# Nanobody substitutions at a ferredoxin interface

A phenylalanine stands among aspartates near the C-terminus of the target, a 2Fe-2S ferredoxin-type domain-containing protein from Deltaproteobacteria. It belongs to a site made mostly of loops, where greasy side chains lie beside negative charges. All structures here are computed, and every effect on binding is inferred from those models rather than measured.

Target sequence: MPKLKLEPNGPLIEAPRKSNLLRVLLDRDIPVGNACGGKGLCASCKLTVLEGIKNLSAPNDTEAALAERNSLQKNERISCQTKLLGDVTITTSYWTEDLFDDKD

Starting nanobody sequence: QVQLVESGGGLVQPGGSLRLSCAASGSSLRSMRVGWYRQAPGEQRESVASMGIFGRTNYADSVKGRFTISRDNAKNTVALQMNSLKPEDTAVYYCHARRNSEEGRVDYWGQGTQVTVSS

Computed backbone of the complex, before any changes:
């Protein structure tokens, strides 16, 4: 199973290959922007890929248009338009070390 | 916007127990770090207990083993069980929640509830 590592200091999440990346995160109560509800109409669900960008599905036309319109960096992806294909490490500018933790 | 309202404070003898509760409205606490802070007169506000989104807790050394933070995401509440209370625990206790979003890190605070531990 593909493994998704969240930084900083976040969990290692397993999800089936081809899982929608935004859905994987939201189903686990991880704060990710989703102003349009994952419909490919905004960039609020963008993520920064730290490792394993080739283990994500290639950008589709919807994502490419959003990336251009919103001036995304090369290591940024629109998670609602992205499928998990292998091991990846991701972050956002608003995830902090004290956000993620294990059960006590 | 998130509004936090504390309850459960009061006067208690040393060695006693209190349970503080914090009700949140306006938004769900599910994706938020939550916690309790306290401030005694003339002191800086200090963290007492906190809980991340997956339930891992952190406690100030002075309260470890005596205080327990919990949350109920279905009821949108946070609680602090305080046992073996000492006069040093006397303070105003504040509920805290932190939202992490593209717009930054936003902290929400309750108005506080007084806890007094005295003979």
């Amino acid at each position: 199973m593909p493994k998704l590592k969240l930084e900083p200091n976040g969990p290692l999440i397993e999800a089936p290959r081809k899982s929608n990346l935004l859905r994987v995160l939201l189903d686990r109560d991880i704060p990710v922007g989703n102003a349009c509800g994952g419909k490919g109409l905004c960039a609020s669900c963008k993520l920064t890929v730290l490792e394993g960008i080739k283990n994500l599905s290639a950008p589709n036309d919807t994502e490419a248009a959003l990336a251009e319109r919103n001036s995304l960096q090369k290591n940024e992806r629109i998670s609602c338009q992205t499928k998990l294909l292998g091991d990846v490490t991701i972050t956002t500018s608003y995830w902090t070390e004290d956000l993620f933790d294990d059960k006590d | 916007q998130v509004q936090l309202v504390e309850s459960g404070g009061g006067l208690v003898q040393p060695g006693g127990s209190l349970r503080l509760s914090c009700a949140a409205s306006g938004s769900s606490l599910r994706s938020m770090r939550v916690g309790w802070y306290r401030q005694a007169p003339g002191e800086q506000r200090e963290s007492v207990a906190s809980m991340g989104i997956f339930g891992r807790t952190n406690y100030a050394d002075s309260v470890k083993g005596r205080f327990t933070i919990s949350r109920d995401n279905a009821k949108n509440t946070v609680a602090l069980q305080m046992n073996s209370l000492k006069p040093e625990d006397t303070a105003v206790y504040y509920c805290h929640a932190r939202r992490n979003s593209e717009e930054g890190r936003v902290d929400y605070w309750g108005q506080g509830t007084q806890v007094t531990v005295s003979s």

Residues are numbered sequentially along each chain, without an antibody numbering scheme. In the starting model, the nanobody's first binding loop, CDR1, meets target Asp29, Pro31 and Asp98. CDR2 lies against target Pro11, Ile30 and the stretch from Leu99 to Asp102, while CDR3 reaches target Ser44, Tyr94, Thr96 and Asp98. Every substitution is in the nanobody. Each variant is built from and compared with the reference, the best design so far, which is initially the starting sequence.

Variant 1. Phe54 goes to Leu and Gly55 to Ser in CDR2, and Asn100 to Ala in CDR3. Phe54 rests against target Pro11, Ile30 and Phe100, Gly55 grazes target Asp101, and Asn100 hydrogen-bonds to target Thr96 and the Tyr94 backbone. Predicted binding is greatly reduced, and no reliable complex emerges. Shrinking the aromatic side chain and removing the amide are both plausible causes, but their effects cannot be separated.

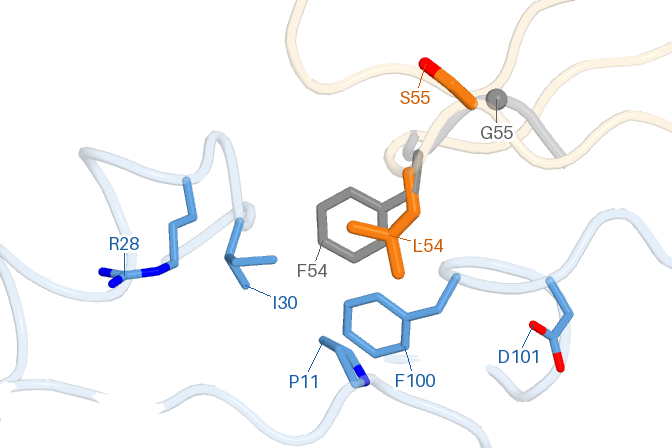
Phe54 to Leu and Gly55 to Ser near target Pro11, Ile30, Phe100 and Asp101, with old side chains gray, new ones orange and target residues blue. In every panel, a dashed line is a polar contact in that particular model; only those that persist from model to model count as bonds in the text.

Variant 2. The substitutions are Leu29 to Ile in CDR1, Ile53 to Leu in CDR2 and Val106 to Thr in CDR3. Only Ile53 has steady contacts, touching target Ile30, Leu99 and Phe100 and forming a backbone hydrogen bond with Leu99. Predicted binding is improved, and this becomes the reference. Leu53 keeps the bond and trades target Ile30 for Pro31, while Ile29 and Thr106 stay clear of the target. The greasy patch apparently accepts either isomer, although the gain cannot be assigned to any one substitution.

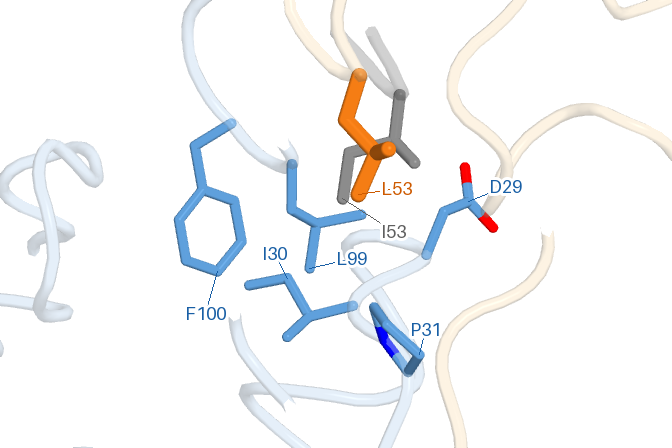
Ile53 to Leu beside target Ile30, Pro31, Leu99 and Phe100.

Variant 3. Arg30 goes to Tyr in CDR1 and Gly52 to Val in CDR2. Arg30 forms a salt bridge with target Asp29, and Gly52 brushes target Leu99 and Phe100. Predicted binding is sharply reduced, leaving the nanobody without a dependable placement. Tyrosine cannot replace the positive charge, and valine may crowd a place where glycine lets the chains approach.

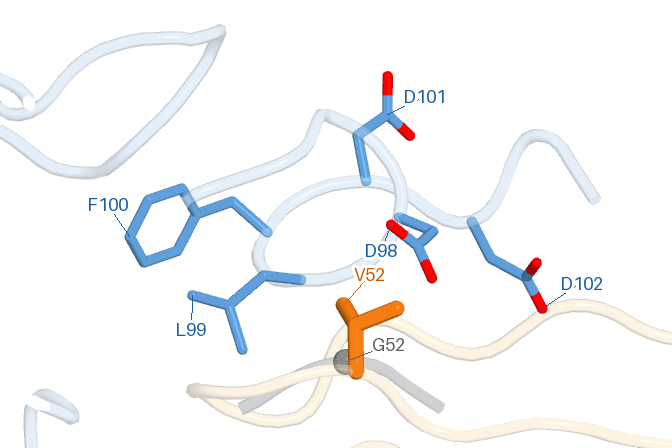
Gly52 to Val alongside the target stretch from Asp98 to Asp102.

Variant 4. Within CDR3, Ser101 goes to Phe, Glu102 to Val and Arg105 to Asn. Ser101 skims target Tyr94, Glu102 lies against it, and Arg105 has no lasting partner. The result is a large reduction in predicted binding, with no trustworthy model of the complex. Adjacent hydrophobic residues may suit this polar loop tip poorly, but no contacts are available to test the idea.

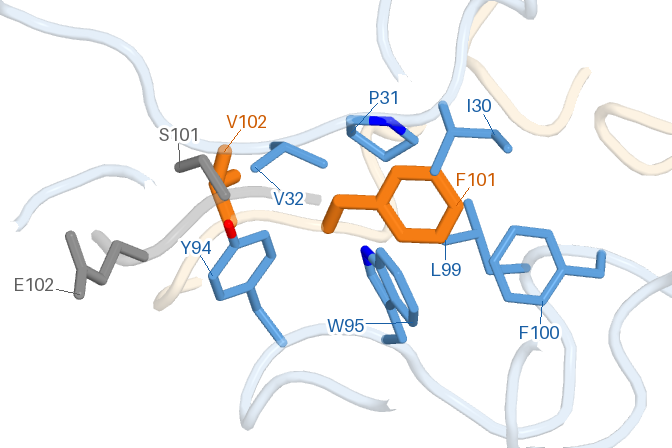
Ser101 to Phe and Glu102 to Val, laid onto the reference pose near target Pro31, Tyr94 and Trp95.

Variant 5. Arg33 goes to Glu in CDR1, along with Gly52 to Arg and Glu102 to Asp. Arg33 binds target Asp98 through a salt bridge and a hydrogen bond to its backbone. Gly52 lies lightly against target Leu99 and Phe100, and Glu102 touches target Tyr94. Predicted binding is strongly reduced, and the docking becomes uncertain. Placing an acid opposite target Asp98 is a likely liability, and the added bulk at position 52 may be another.

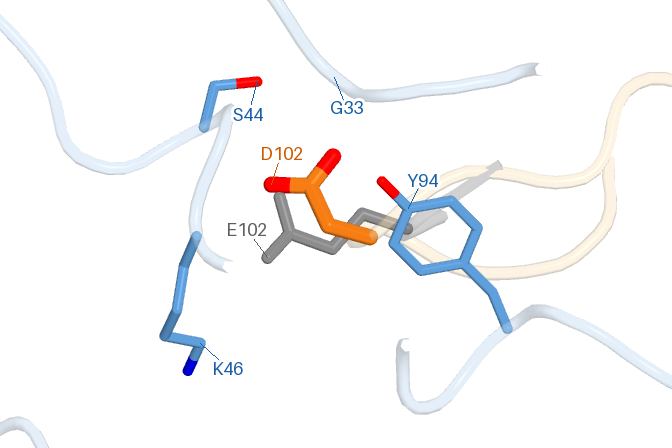
Glu102 to Asp near target Ser44, Lys46 and Tyr94.

Variant 6. Glu103, a CDR3 residue without steady target contact, goes to Tyr. Predicted binding is improved, so the tyrosine is carried forward. It makes no steady contact either, but neighbouring Glu102 gains a hydrogen bond to target Ser44. The benefit is probably indirect, arising from a better loop shape or from less negative charge near an acidic site.

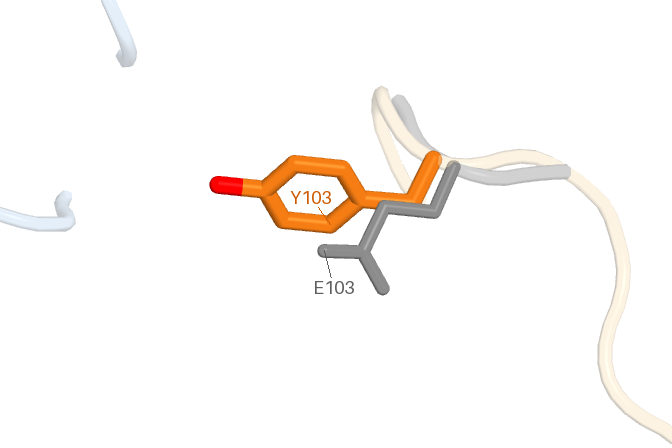
Glu103 to Tyr, with no target residue close enough to be drawn.

Variant 7. Here Arg30 goes to Lys, Asn58 to Tyr in CDR2, and Ser101 to Val. Arg30 pairs with target Asp29, whereas Asn58 and Ser101 only brush target Asp101 and Tyr94, respectively. This combination leaves predicted binding much reduced and the orientation unresolved. Lysine preserves the charge but lacks arginine's broad hydrogen-bonding group. That may matter, although either accompanying substitution could be responsible.

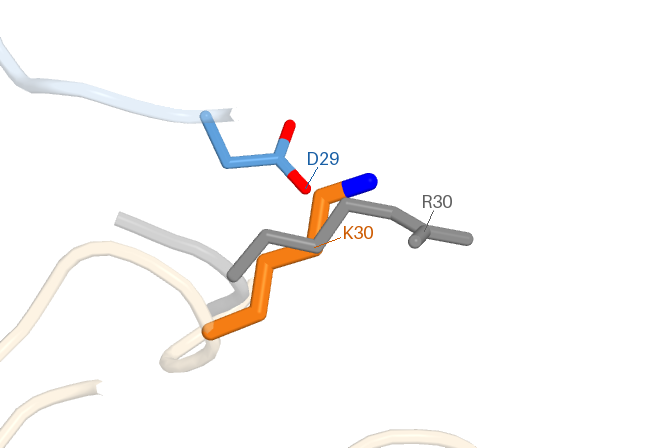
Arg30 to Lys beside target Asp29.

Variant 8. Ser31 goes to Asp in CDR1, and Asn100 to Ile. Ser31 hydrogen-bonds to the backbone of target Asp29, while Asn100 bonds to target Tyr94 and Thr96 and touches Leu99. Predicted binding is greatly reduced. Asp31 still meets target Asp29 and Ile100 touches target Tyr94 and Leu99, but the hydrogen bonds are gone. Arg33 also loses its salt bridge, and Leu53 its backbone bond and its contact with target Phe100. Losing these polar attachments seems to loosen the wider interface.

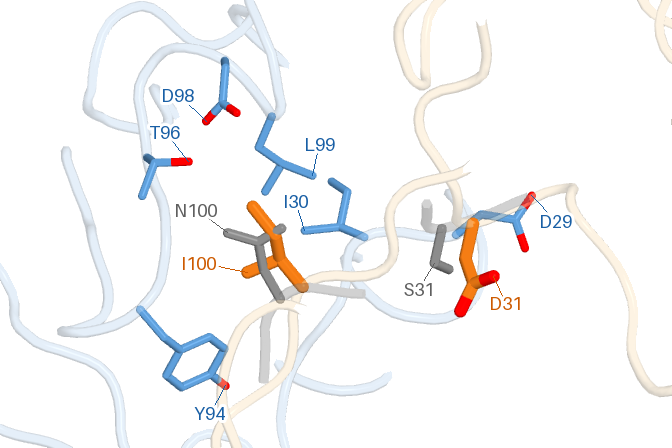
Asn100 to Ile and Ser31 to Asp among target Asp29, Tyr94, Thr96 and Leu99.

Variant 9. Glu102 alone goes to Phe. The glutamate lies against target Ser44 and Tyr94 and hydrogen-bonds to the serine. A large reduction in predicted binding follows. The ring reaches the same neighbours but cannot make the bond, which suggests that this position needs a well-placed polar group more than additional hydrophobic surface.

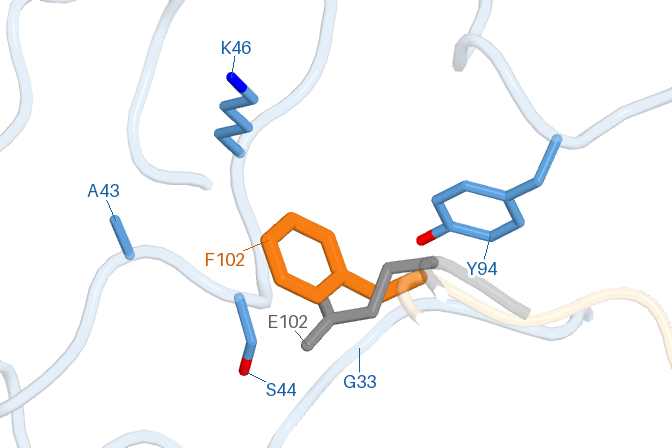
Glu102 to Phe near target Ser44, Lys46 and Tyr94.

Variant 10. Leu53 goes to Trp. The leucine nestles against target Leu99 and Phe100, with a backbone hydrogen bond to Leu99. Predicted binding is severely reduced, and no convincing complex forms. Since both isoleucine and leucine fit here, the indole ring is probably too large to let the backbones meet.

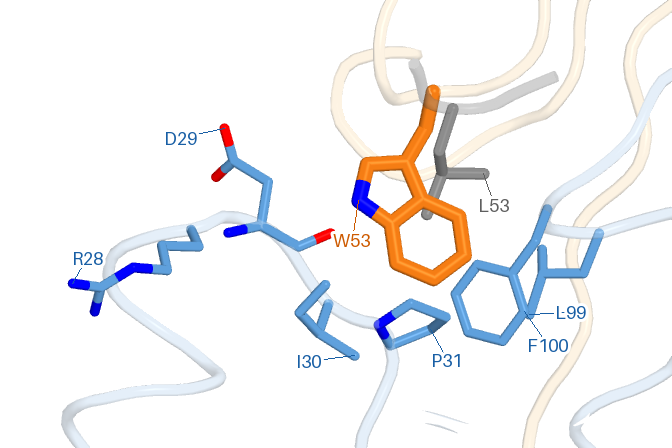
Leu53 to Trp beside target Ile30, Pro31, Leu99 and Phe100.

Variant 11. Asn100 goes to Met, replacing the residue that bonds to target Thr96 and the Tyr94 backbone and touches Leu99. Predicted binding is reduced, though less drastically than in variant 8. Methionine retains only the Leu99 contact, and Glu102 loses its bond to target Ser44. This isolated substitution suggests that the amide both grips the target and positions the rest of CDR3.

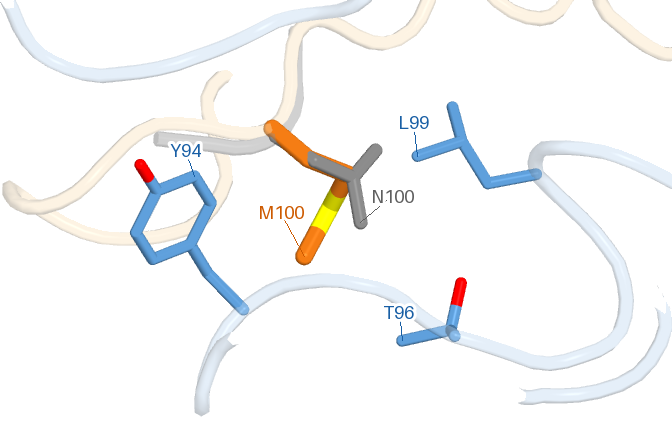
Asn100 to Met near target Tyr94, Thr96 and Leu99.

Variant 12. Leu53 returns to Ile, and Arg105 goes to Leu. Leu53 contacts target Leu99 and Phe100, while Arg105 has no steady partner. With this pair, predicted binding is improved, and both substitutions enter the reference. Ile53 keeps the backbone bond and adds target Ile30, Leu105 settles against target Thr96, and Asn100 gains contact with target Tyr94. Closer nonpolar packing is a reasonable explanation, but either loop could supply the benefit.

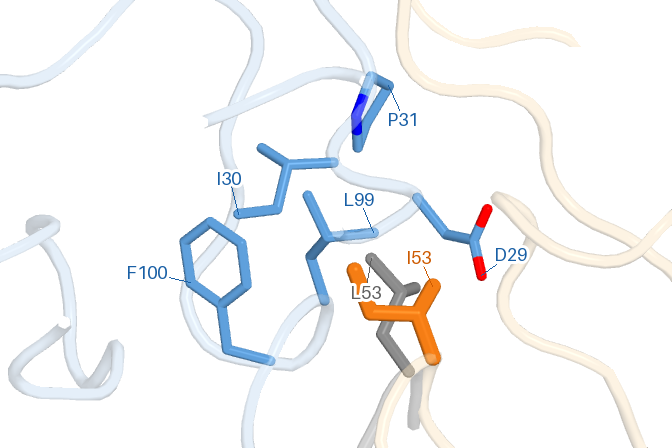
Leu53 to Ile beside target Ile30, Pro31, Leu99 and Phe100.

Variant 13. Ile29 returns to Leu, and Leu105 goes to Ser. Ile29 has no steady target contact, and Leu105 leans on target Thr96. Predicted binding is greatly reduced. The nanobody adopts a different pose, in which neither new residue holds the target. Serine may be too small to replace the leucine's packing, although position 29 could also act through the shape of CDR1.

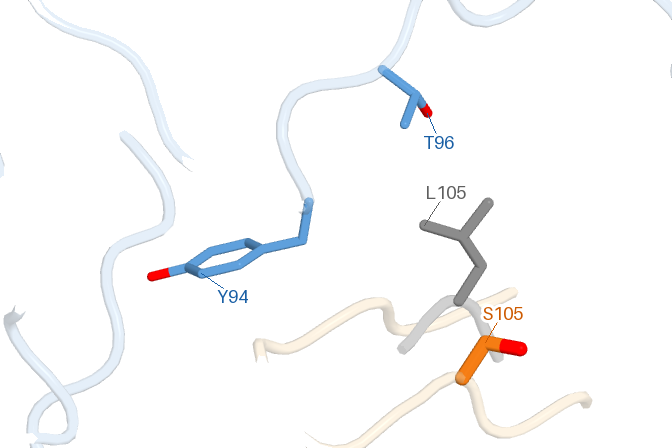
Leu105 to Ser near target Tyr94 and Thr96.

Variant 14. Ser50 goes to Asn and Asn58 to Ile in CDR2, together with Asn100 to Ile. Ser50 hydrogen-bonds to target Asp102, Asn58 grazes target Asp102 and Asp104, and Asn100 bonds to target Tyr94 and Thr96. Again predicted binding is strongly reduced. Asn50 finds no partner, Ile58 only skims target Asp101, and Ile100 touches target Tyr94 and Leu99 without hydrogen bonds. The Ile53 backbone bond and the Leu105 contact also vanish, consistent with both loops slipping.

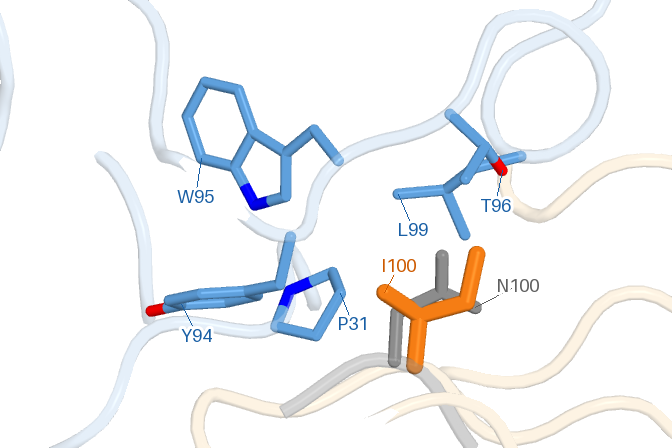
Asn100 to Ile near target Tyr94, Thr96 and Leu99.

Variant 15. Arg98 in CDR3 goes to Ile. The arginine only brushes target Asp98 in the reference, although they form a salt bridge in the starting model. Predicted binding is sharply reduced, and the complex cannot be modelled with confidence. So light a contact hardly explains this; the arginine may provide longer-range attraction or support the loop.

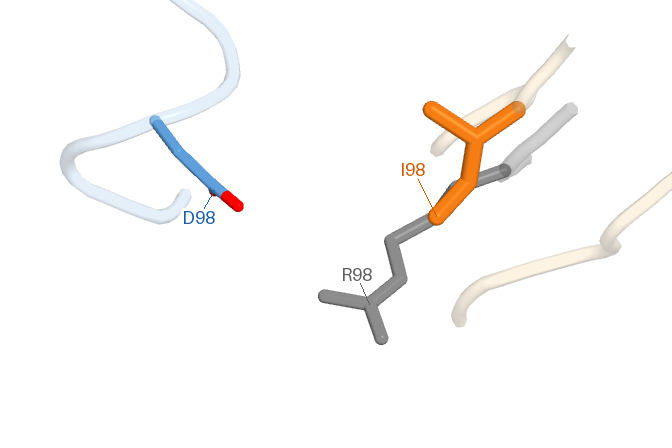
Arg98 to Ile beside target Asp98.

Variant 16. Ile53 goes to Leu, Asn58 to Ile and Asn100 to Leu. Ile53 occupies the patch of target Ile30, Leu99 and Phe100, Asn58 borders the acidic tail, and Asn100 bonds to target Tyr94 and Thr96. The reduction in predicted binding is large, with no credible docking. Leu53 is tolerated in earlier references, so the lost amides are the likelier cause.

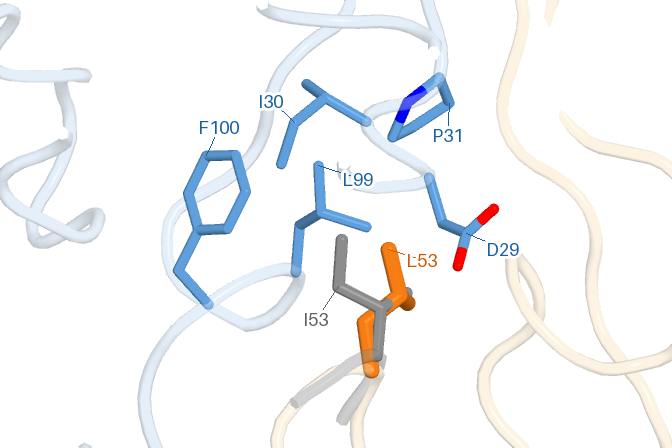
Ile53 to Leu near target Ile30, Pro31, Leu99 and Phe100.

Variant 17. Arg33 alone goes to Asn. In this reference it forms salt bridges with target Asp98 and Asp102 and bonds to the Asp98 backbone. Predicted binding is greatly reduced. The pose changes, and Asn33 touches target Leu99 instead. A short, neutral amide presumably cannot span the aspartates, and the need for a long cation would also fit the glutamate result in variant 5.

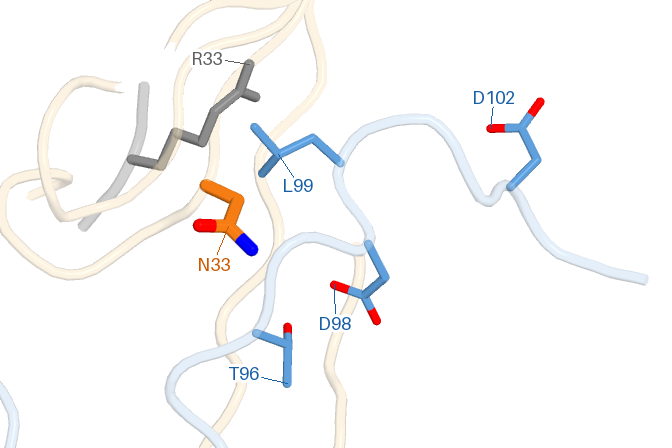
Arg33 to Asn among target Asp98, Leu99 and Asp102.

Variant 18. Ser31 goes to Gly and Asn100 to Asp. The serine bonds to the backbone of target Asp29, and the asparagine to target Thr96 and the Tyr94 backbone. Together they leave predicted binding much reduced. Gly31 makes only glancing contacts, Asp100 bonds to target Thr96 but loses Tyr94, and Arg33 loses its bond to the target Asp98 backbone. Aspartate matches asparagine's shape but lacks its hydrogen-bond donor, a difference that may compound the missing serine hydroxyl.

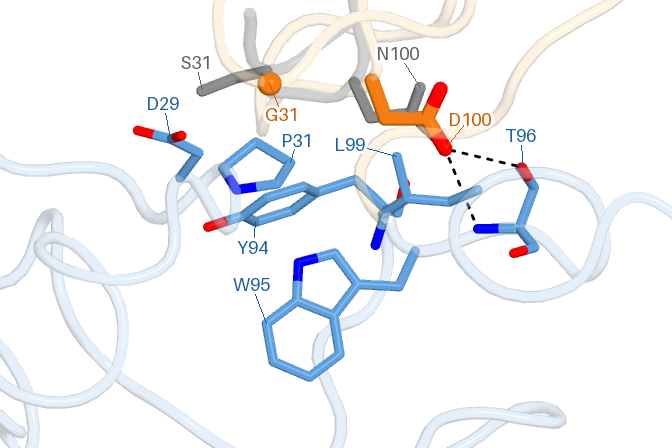
Asn100 to Asp and Ser31 to Gly near target Asp29, Tyr94 and Thr96.

Variant 19. Ile53 goes to Leu, while Asn58 and Asn100 each go to Ile. The old residues meet the target's greasy patch, its acidic tail, and its Tyr94 and Thr96, respectively. Predicted binding is strongly reduced. Leu53 shifts its backbone bond from target Leu99 to Phe100, Ile58 rests against target Asp102, and Ile100 touches target Tyr94, Thr96 and Leu99 without hydrogen bonds. Arg33 loses its salt bridge to target Asp98, and Leu105 leaves target Thr96. Nonpolar contact seems a poor exchange for these directional interactions.

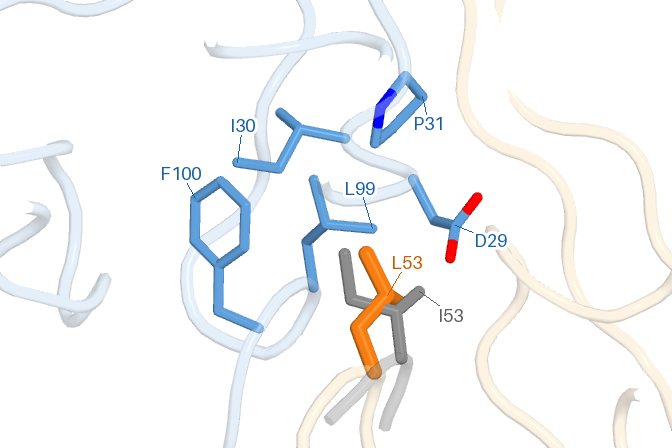
Ile53 to Leu with target Ile30, Pro31, Leu99 and Phe100.

The best design is variant 12, which differs from the start by Leu29 to Ile, Glu103 to Tyr, Arg105 to Leu and Val106 to Thr. Its predicted binding is greatly improved over the starting nanobody, although confidence in the modelled interface is only moderate.

Final nanobody sequence: QVQLVESGGGLVQPGGSLRLSCAASGSSIRSMRVGWYRQAPGEQRESVASMGIFGRTNYADSVKGRFTISRDNAKNTVALQMNSLKPEDTAVYYCHARRNSEYGLTDYWGQGTQVTVSS

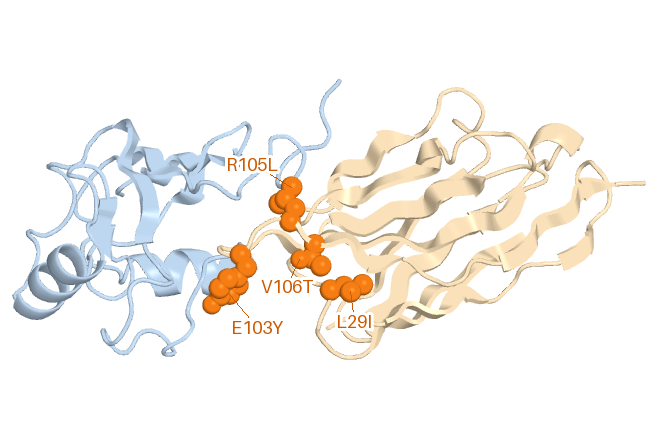
The final complex, with the target pale blue, the nanobody pale orange and the side chains that differ from the start as orange spheres.

The predictions favor a compact hydrophobic centre surrounded by polar attachments. At the centre, nanobody position 53 suits isoleucine or leucine, with its backbone bonded to target Leu99, and Phe54 covers target Pro11, Ile30 and Phe100. Around it, the models favor arginine at position 33 for target Asp98 and Asp102, and at position 98 near target Asp98. In CDR3 they favor Asn100 for target Tyr94 and Thr96, Glu102 for target Ser44, and Tyr103 away from direct contact. Phe54 is tested only in combination, as are Arg30 and Ser31 at target Asp29, Ser50 at target Asp102, and Leu105 at target Thr96, so their individual importance is less certain. The changes to avoid, on these predictions, are a bulky ring at position 53, loss of positive charge facing the aspartates, and hydrophobic replacements for the hydrogen-bonding side chains at positions 100 and 102.